Biochemist: The target is a DUF2087 domain-containing protein from Sphingomonadaceae.

Target sequence: MYADELQQELLALDTVLQDREVNRNERATILIAECLGSGPMPGPEIIDRLHQLGFNRRHVGIRLERDRGGPWRRTDDGHYQLNP

Starting minibinder: QRREAAREARRLAKEIIEKDSAEAKAKLERLFPPSPATLKTIIWLIKNSKDPKEKERLLEAFETLIEQAQ

In silico complex, binder last:
């Protein structure tokens, strides 16, 4: 009831991804993009949200950097933002 | 109706992957508005995957998300 709407959406999305046996790296990439869907988000918040879904914090940090330049970019203030 | 929408989304995704079609991308965003970022990211992952089995899993997830949005 009091969980925020984004976290509920992330959980629902990850449930579909797990049911379809999408691998963990790809699940992380997709979930990060969902976090960014309404605007830029700080890296620590992205990591915390995925950690609540069961992802390792370091693993999420690695995904943020490995996919940088693809779906998103990092700004000077430590926020991530979807590429157009 | 849901199956038809999923087939249309699959055709549009294929055009984006094969032709980098801006028109198909725009159509997909109009027809399936919830979470365009997620759908575009799945397409990006499919385009960059070297494993046909993983491409298939991603496409099935894409189709499931489209069906649920209807």
């Amino acid at each position: 009831m009091y969980a925020d709407e984004l976290q509920q959406e992330l959980l629902a999305l990850d449930t579909v991804l797990q049911d379809r046996e999408v691998n963990r790296n790809e699940r992380a990439t997709i979930l990060i993009a969902e976090c960014l869907g309404s605007g830029p988000m700080p890296g620590p918040e992205i990591i915390d949200r995925l950690h609540q879904l069961g992802f390792n914090r370091r693993h999420v940090g690695i995904r943020l950097e490995r996919d940088r330049g693809g779906p998103w970019r990092r700004t000077d203030d430590g926020h991530y933002q979807l590429n157009p | 109706q849901r199956r038809e929408a999923a087939r249309e989304a699959r055709r549009l995704a294929k055009e984006i992957i094969e032709k980098d079609s801006a028109e198909a991308k725009a159509k997909l965003e109009r027809l399936f508005p919830p979470s365009p970022a997620t759908l575009k990211t799945i397409i990006w992952l499919i385009k960059n995957s070297k494993d046909p089995k993983e491409k298939e899993r991603l496409l099935e997830a894409f189709e499931t998300l489209i069906e649920q949005a209807q």

Structural biologist: Every structure and binding outcome here is a computational prediction, not an assay result.

Biochemist: The first candidate is A37L+T41V+L45F+L58F. What do the original residues touch?

Structural biologist: A37 meets target L82, T41 target T29, I30, A33 and P71, L45 target E26, T29 and I30, and L58 target V22 and E26. Predicted affinity is much lower, with no reliable placement of the binder. Three side chains grow, so crowding is plausible.

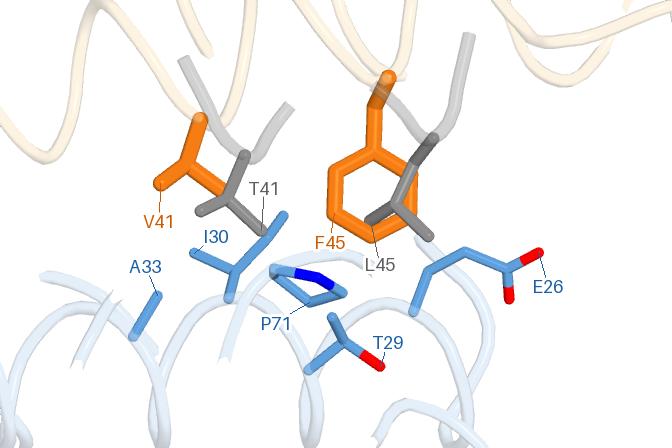
T41V and L45F near target T29 and I30, with old side chains gray, new ones orange and target residues blue. Only one of the repeated predictions is pictured each time, with dashes for its possible hydrogen bonds; the text follows the consensus of the predictions, so the two can differ.

Biochemist: What about W44V+E54R+L65M+Q68M?

Structural biologist: W44 covers target D67, G70 and P71, E54 sits near the like-charged target E26, L65 contacts target L13 and V16, and Q68 grazes V16. The set is predicted to impair binding severely. No dependable structure emerges, though shrinking the tryptophan could sacrifice buried surface.

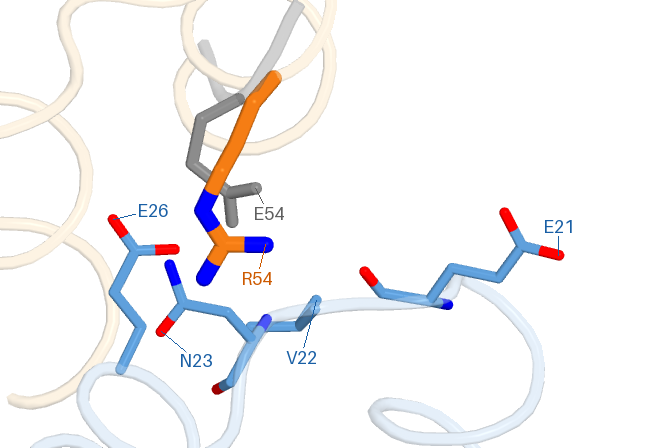
E54R near target N23 and E26.

Biochemist: And E54G+L58H+E60D+L65F?

Structural biologist: Besides E54 and the two leucines, this changes E60, which brushes target R20. Predicted affinity is far lower and the binding mode uncertain. Glycine may loosen the fourth helix, and the rings may fit the leucine sites poorly.

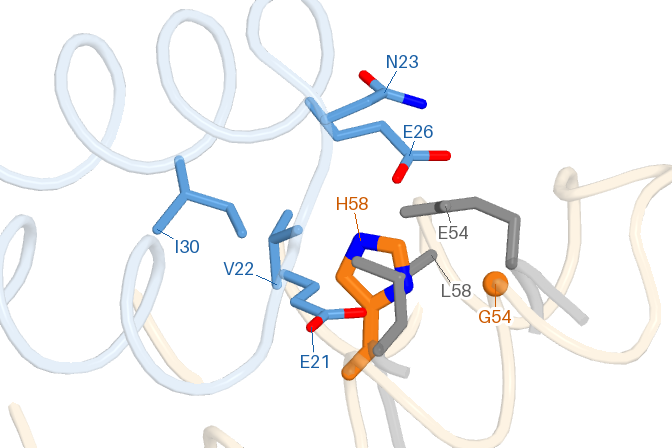
L58H and E54G near target V22 and E26.

Biochemist: How does T41Y+W44F+E60W+L65H fare?

Structural biologist: It puts rings at T41, against target T29 and A33, and at E60 and L65, while shrinking W44 over target P71. Again predicted affinity is much lower, without a trustworthy complex. Tyrosine may be too large for the threonine's site.

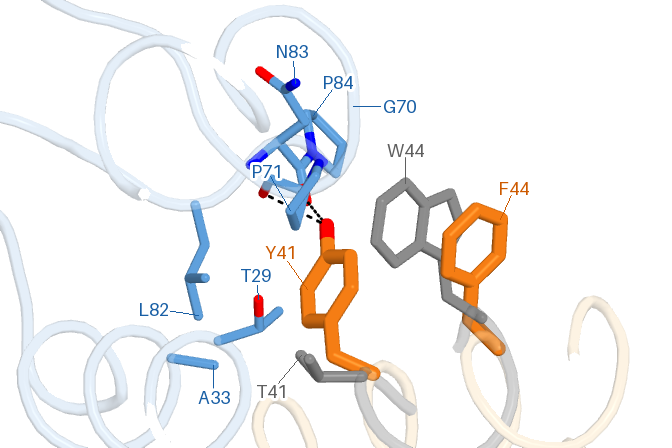
T41Y and W44F near target T29, A33 and P71.

Biochemist: Next is E54R+R57K+I66V+Q68R.

Structural biologist: E54 faces target E26, R57 rests against target E21, Q68 skims target V16, and I66 has no stable contact. This is predicted to improve binding and becomes the working design. R54 forms a salt bridge with target E26, touches target N23 and hydrogen-bonds to the E21 backbone. K57 pairs with E21, and R68 lies against V16. Turning repulsion into attraction probably helps, although E54R also appears in an earlier, poorly scoring set.

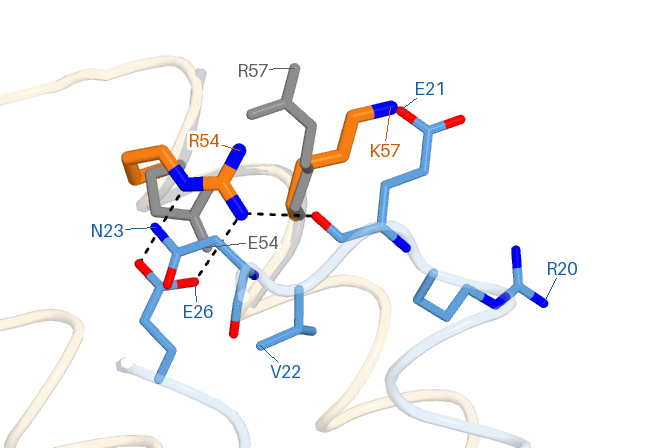
E54R and R57K near target E21, N23 and E26.

Biochemist: From there, P34G+K40Q+E60R+T64D?

Structural biologist: Binder P34 has no lasting contact, K40 grazes target N83 and P84, and E60 grazes target R20. T64 touches target V16 and hydrogen-bonds to R20. Predicted affinity is higher, making this the working design. D64 forms a salt bridge with R20, and R60 lies alongside that arginine. S35 and T38 gain backbone-mediated hydrogen bonds with target E34, perhaps because glycine frees the loop, though T38 leaves target L13 and R54 keeps only its salt bridge. No single mutation can take the credit.

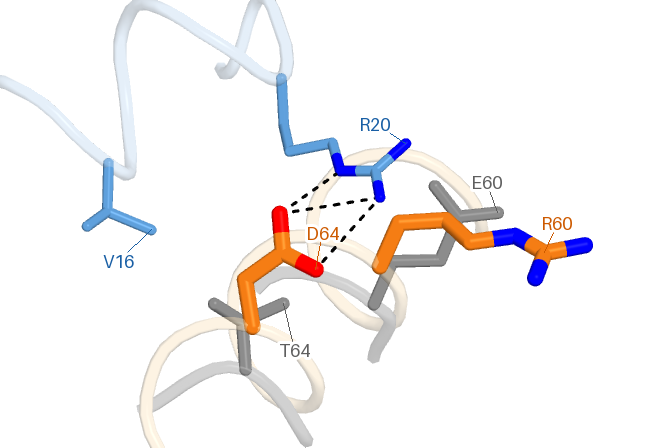
T64D and E60R near target V16 and R20.

Biochemist: What does T38I+L58K+R60F+D64Q do?

Structural biologist: T38 hydrogen-bonds to target E34, L58 touches target V22 and E26, and R60 and D64 flank target R20. Predicted affinity falls sharply. K58 gains a salt bridge to E26 but leaves V22, and R54 loses its own bridge. I38 cannot make threonine's side-chain hydrogen bonds, and F60 and Q64 let go of R20. One new ion pair apparently cannot offset all that.

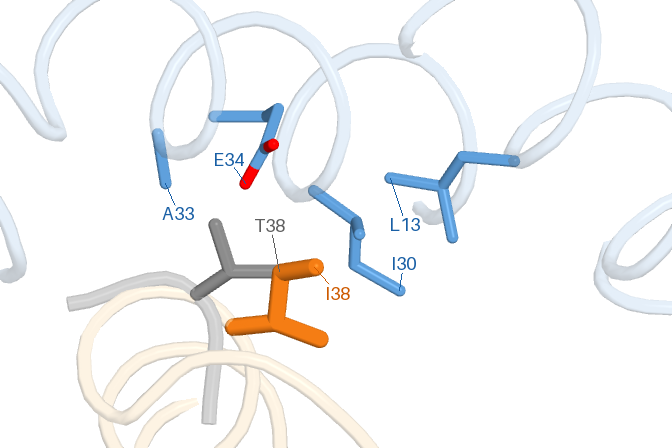
T38I near target I30 and E34.

Biochemist: And R54I+L58F+D64E+L65I?

Structural biologist: R54 and D64 pair with target E26 and R20, while the leucines cover target V22, L13 and V16. These mutations are predicted to impair binding greatly. I54 loses its partner, I65 leaves V16, and F58 keeps its neighbours. E64 still pairs with R20 but approaches target D19, so its extra length may bring repulsion.

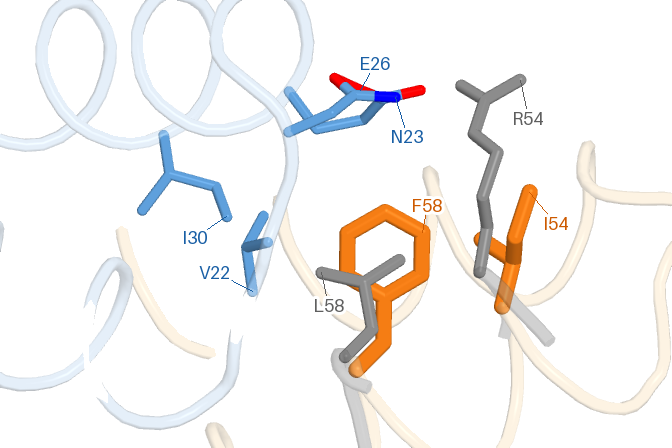
L58F and R54I near target V22 and E26.

Biochemist: How about S35E+D64N+L65Y+R68K?

Structural biologist: S35 hydrogen-bonds to target E34, D64 pairs with target R20, and L65 and R68 share target V16. Predicted affinity is far lower. K68 stays on V16, but E35 disengages, neutral N64 cannot form the salt bridge, and Y65 reaches only target L13. The losses probably add up.

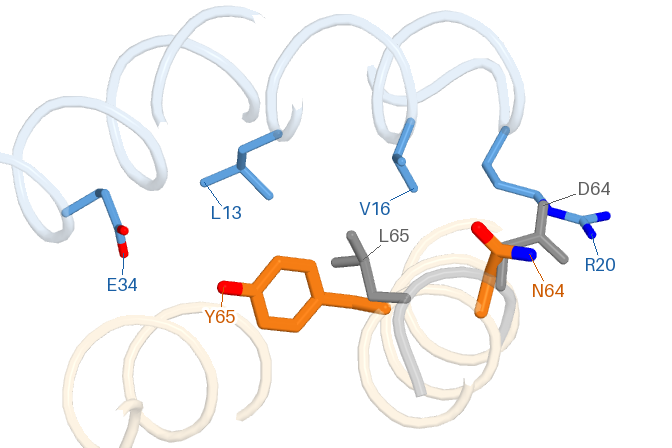
D64N and L65Y near target L13, V16 and R20.

Biochemist: Then W44L+L45Y+A61Q+R68Y?

Structural biologist: W44 sits on target P71, L45 on target E26, T29 and I30, A61 on target R20, and R68 on target V16. Binding is predicted to be badly impaired. The binder's placement is unresolved, so contacts cannot identify a cause.

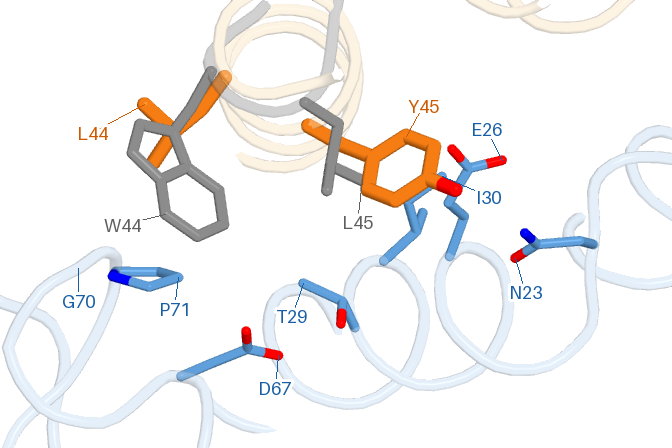
L45Y and W44L near target T29, I30 and P71.

Biochemist: What happens with K14E+T38V+I43V+K57R?

Structural biologist: K14 and I43 make no steady target contact, T38 hydrogen-bonds to target E34, and K57 pairs with target E21. Predicted affinity is essentially unchanged, and the working design stays. Positions 35 and 38 lose their hydrogen bonds and position 57 its salt bridge, but V38 nestles against target L13 and E34, and T41 regains target I30. Nonpolar contact may compensate for the polar losses.

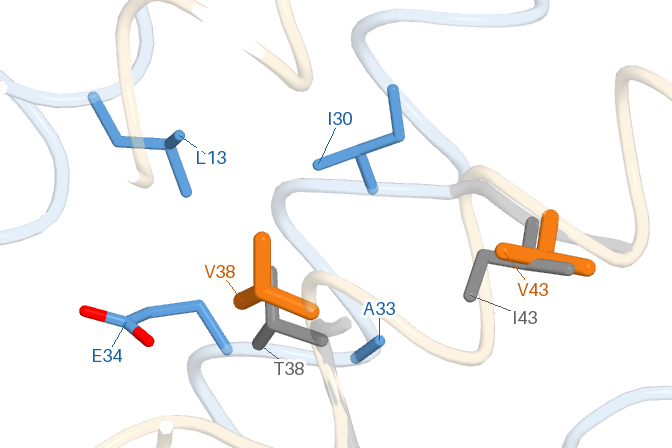
T38V and I43V near target L13 and E34.

Biochemist: And A37I+I42Q+L45D+L65I?

Structural biologist: A37 touches target L82, I42 and L45 share target I30, and L65 meets target L13 and V16. The candidate is predicted to impair binding heavily. I37, Q42 and I65 keep their neighbours, but D45 abandons target T29 and I30 and puts negative charge beside target E26, a likely penalty. S35 also loses its hydrogen bonds.

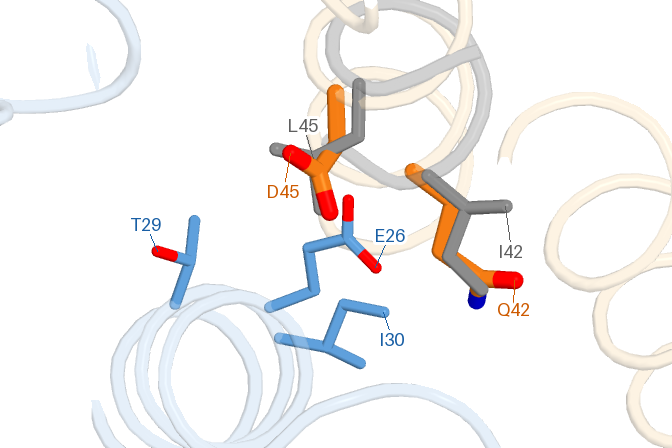
L45D and I42Q near target E26, T29 and I30.

Biochemist: What about R60D+A61I+D64Q+L65N?

Structural biologist: The first three surround target R20, and L65 covers target L13 and V16. Predicted affinity is lower. I61 additionally reaches target V22, and Q40 hydrogen-bonds to the target's N83 backbone, but D60 disengages and Q64 and N65 make only glancing contact. Losing both the salt bridge and leucine's hydrophobic contact probably outweighs the gains.

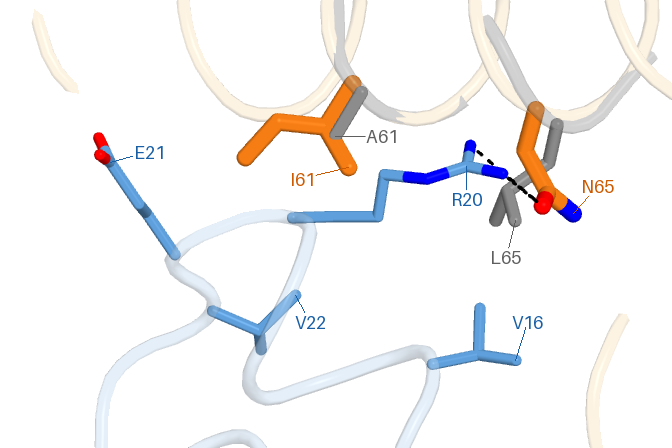
A61I and L65N near target V16, R20 and V22.

Biochemist: How does L45I+L58K+A61L+L65I do?

Structural biologist: It replaces the leucines facing target I30, V22 and L13, plus the alanine against target R20. Predicted affinity drops steeply, and no credible binding mode appears. Isoleucine branches closer to the backbone, so even these mild-looking swaps may alter the fit.

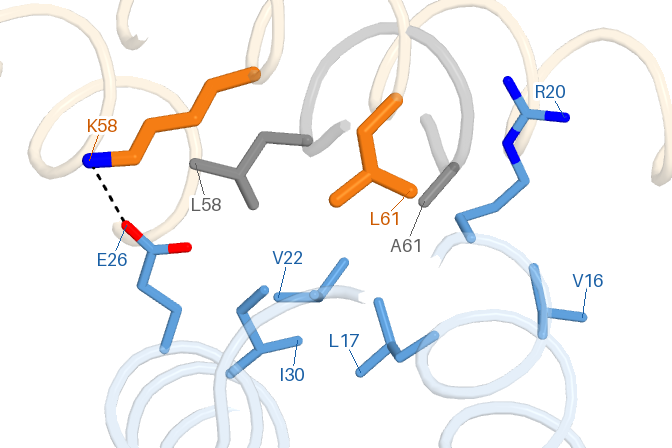
A61L and L58K near target R20, V22 and E26.

Biochemist: And L58H+D64E+L65A+R68K?

Structural biologist: L58 contacts target V22 and E26, D64 target R20, and L65 and R68 target V16. This is predicted to impair binding substantially, with the complex poorly defined. Histidine and alanine plausibly supply too little hydrophobic contact.

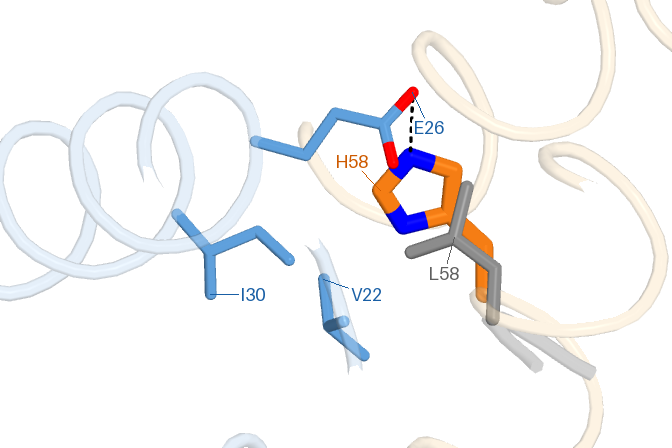
L58H near target V22, E26 and I30.

Biochemist: What of A37L+L45R+L58Q+A61F?

Structural biologist: The alanines touch target L82 and R20, while the leucines flank target E26, reaching target I30 and V22. Predicted affinity is much lower, with no convincing placement. Polar replacements for the leucines and bulky ones for the alanines could both contribute.

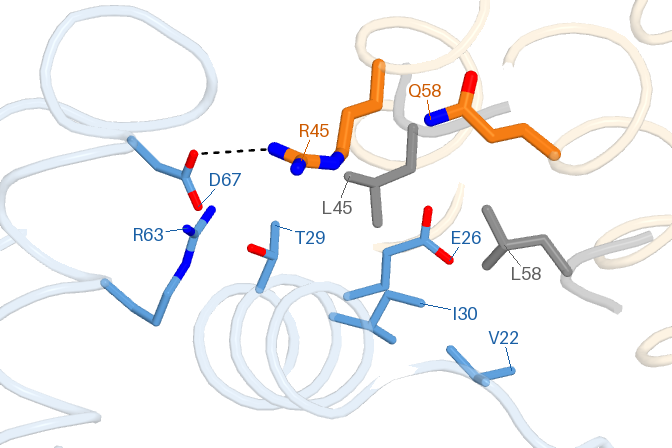
L45R and L58Q near target V22, E26 and I30.

Biochemist: Which design comes out best overall?

Structural biologist: The one carrying E54R+R57K+I66V+Q68R and P34G+K40Q+E60R+T64D. Its interface is modelled with confidence, and its predicted affinity is much higher than the starting design's.

Final sequence: QRREAAREARRLAKEIIEKDSAEAKAKLERLFPGSPATLQTIIWLIKNSKDPKRKEKLLRAFEDLVERAQ

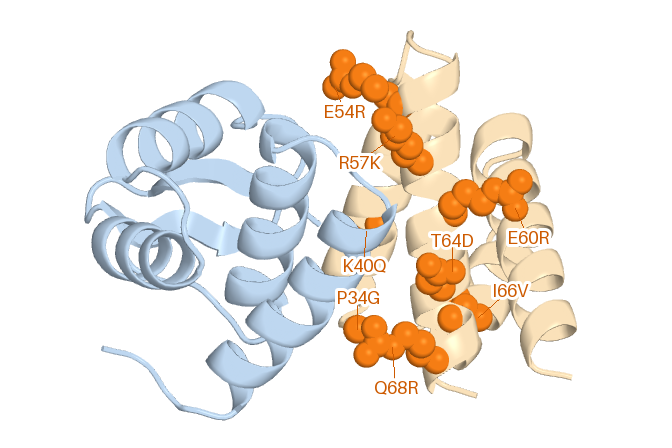
The final complex, with the target pale blue, the binder pale orange and side chains that differ from the start as orange spheres.

Biochemist: So what does this target want from a binder?

Structural biologist: The predictions favor a hydrophobic core edged by complementary charges. Binder L45, L58 and L65 cover target I30, V22, L13 and V16, supported by I42, W44 over target P71, and compact residues at 37, 41 and 61. Around them, they favor arginine at 54 for target E26 and aspartate at 64 for target R20, with R60 and R68 adding contact. Position 38 appears to accept threonine or valine, and 57 lysine or arginine.

They disfavor acids beside target E26, losing the salt bridge to target R20, bulk at the compact positions, and replacing those three leucines, even with other hydrophobic residues. Since mutations always come in groups, each single-position preference remains an inference.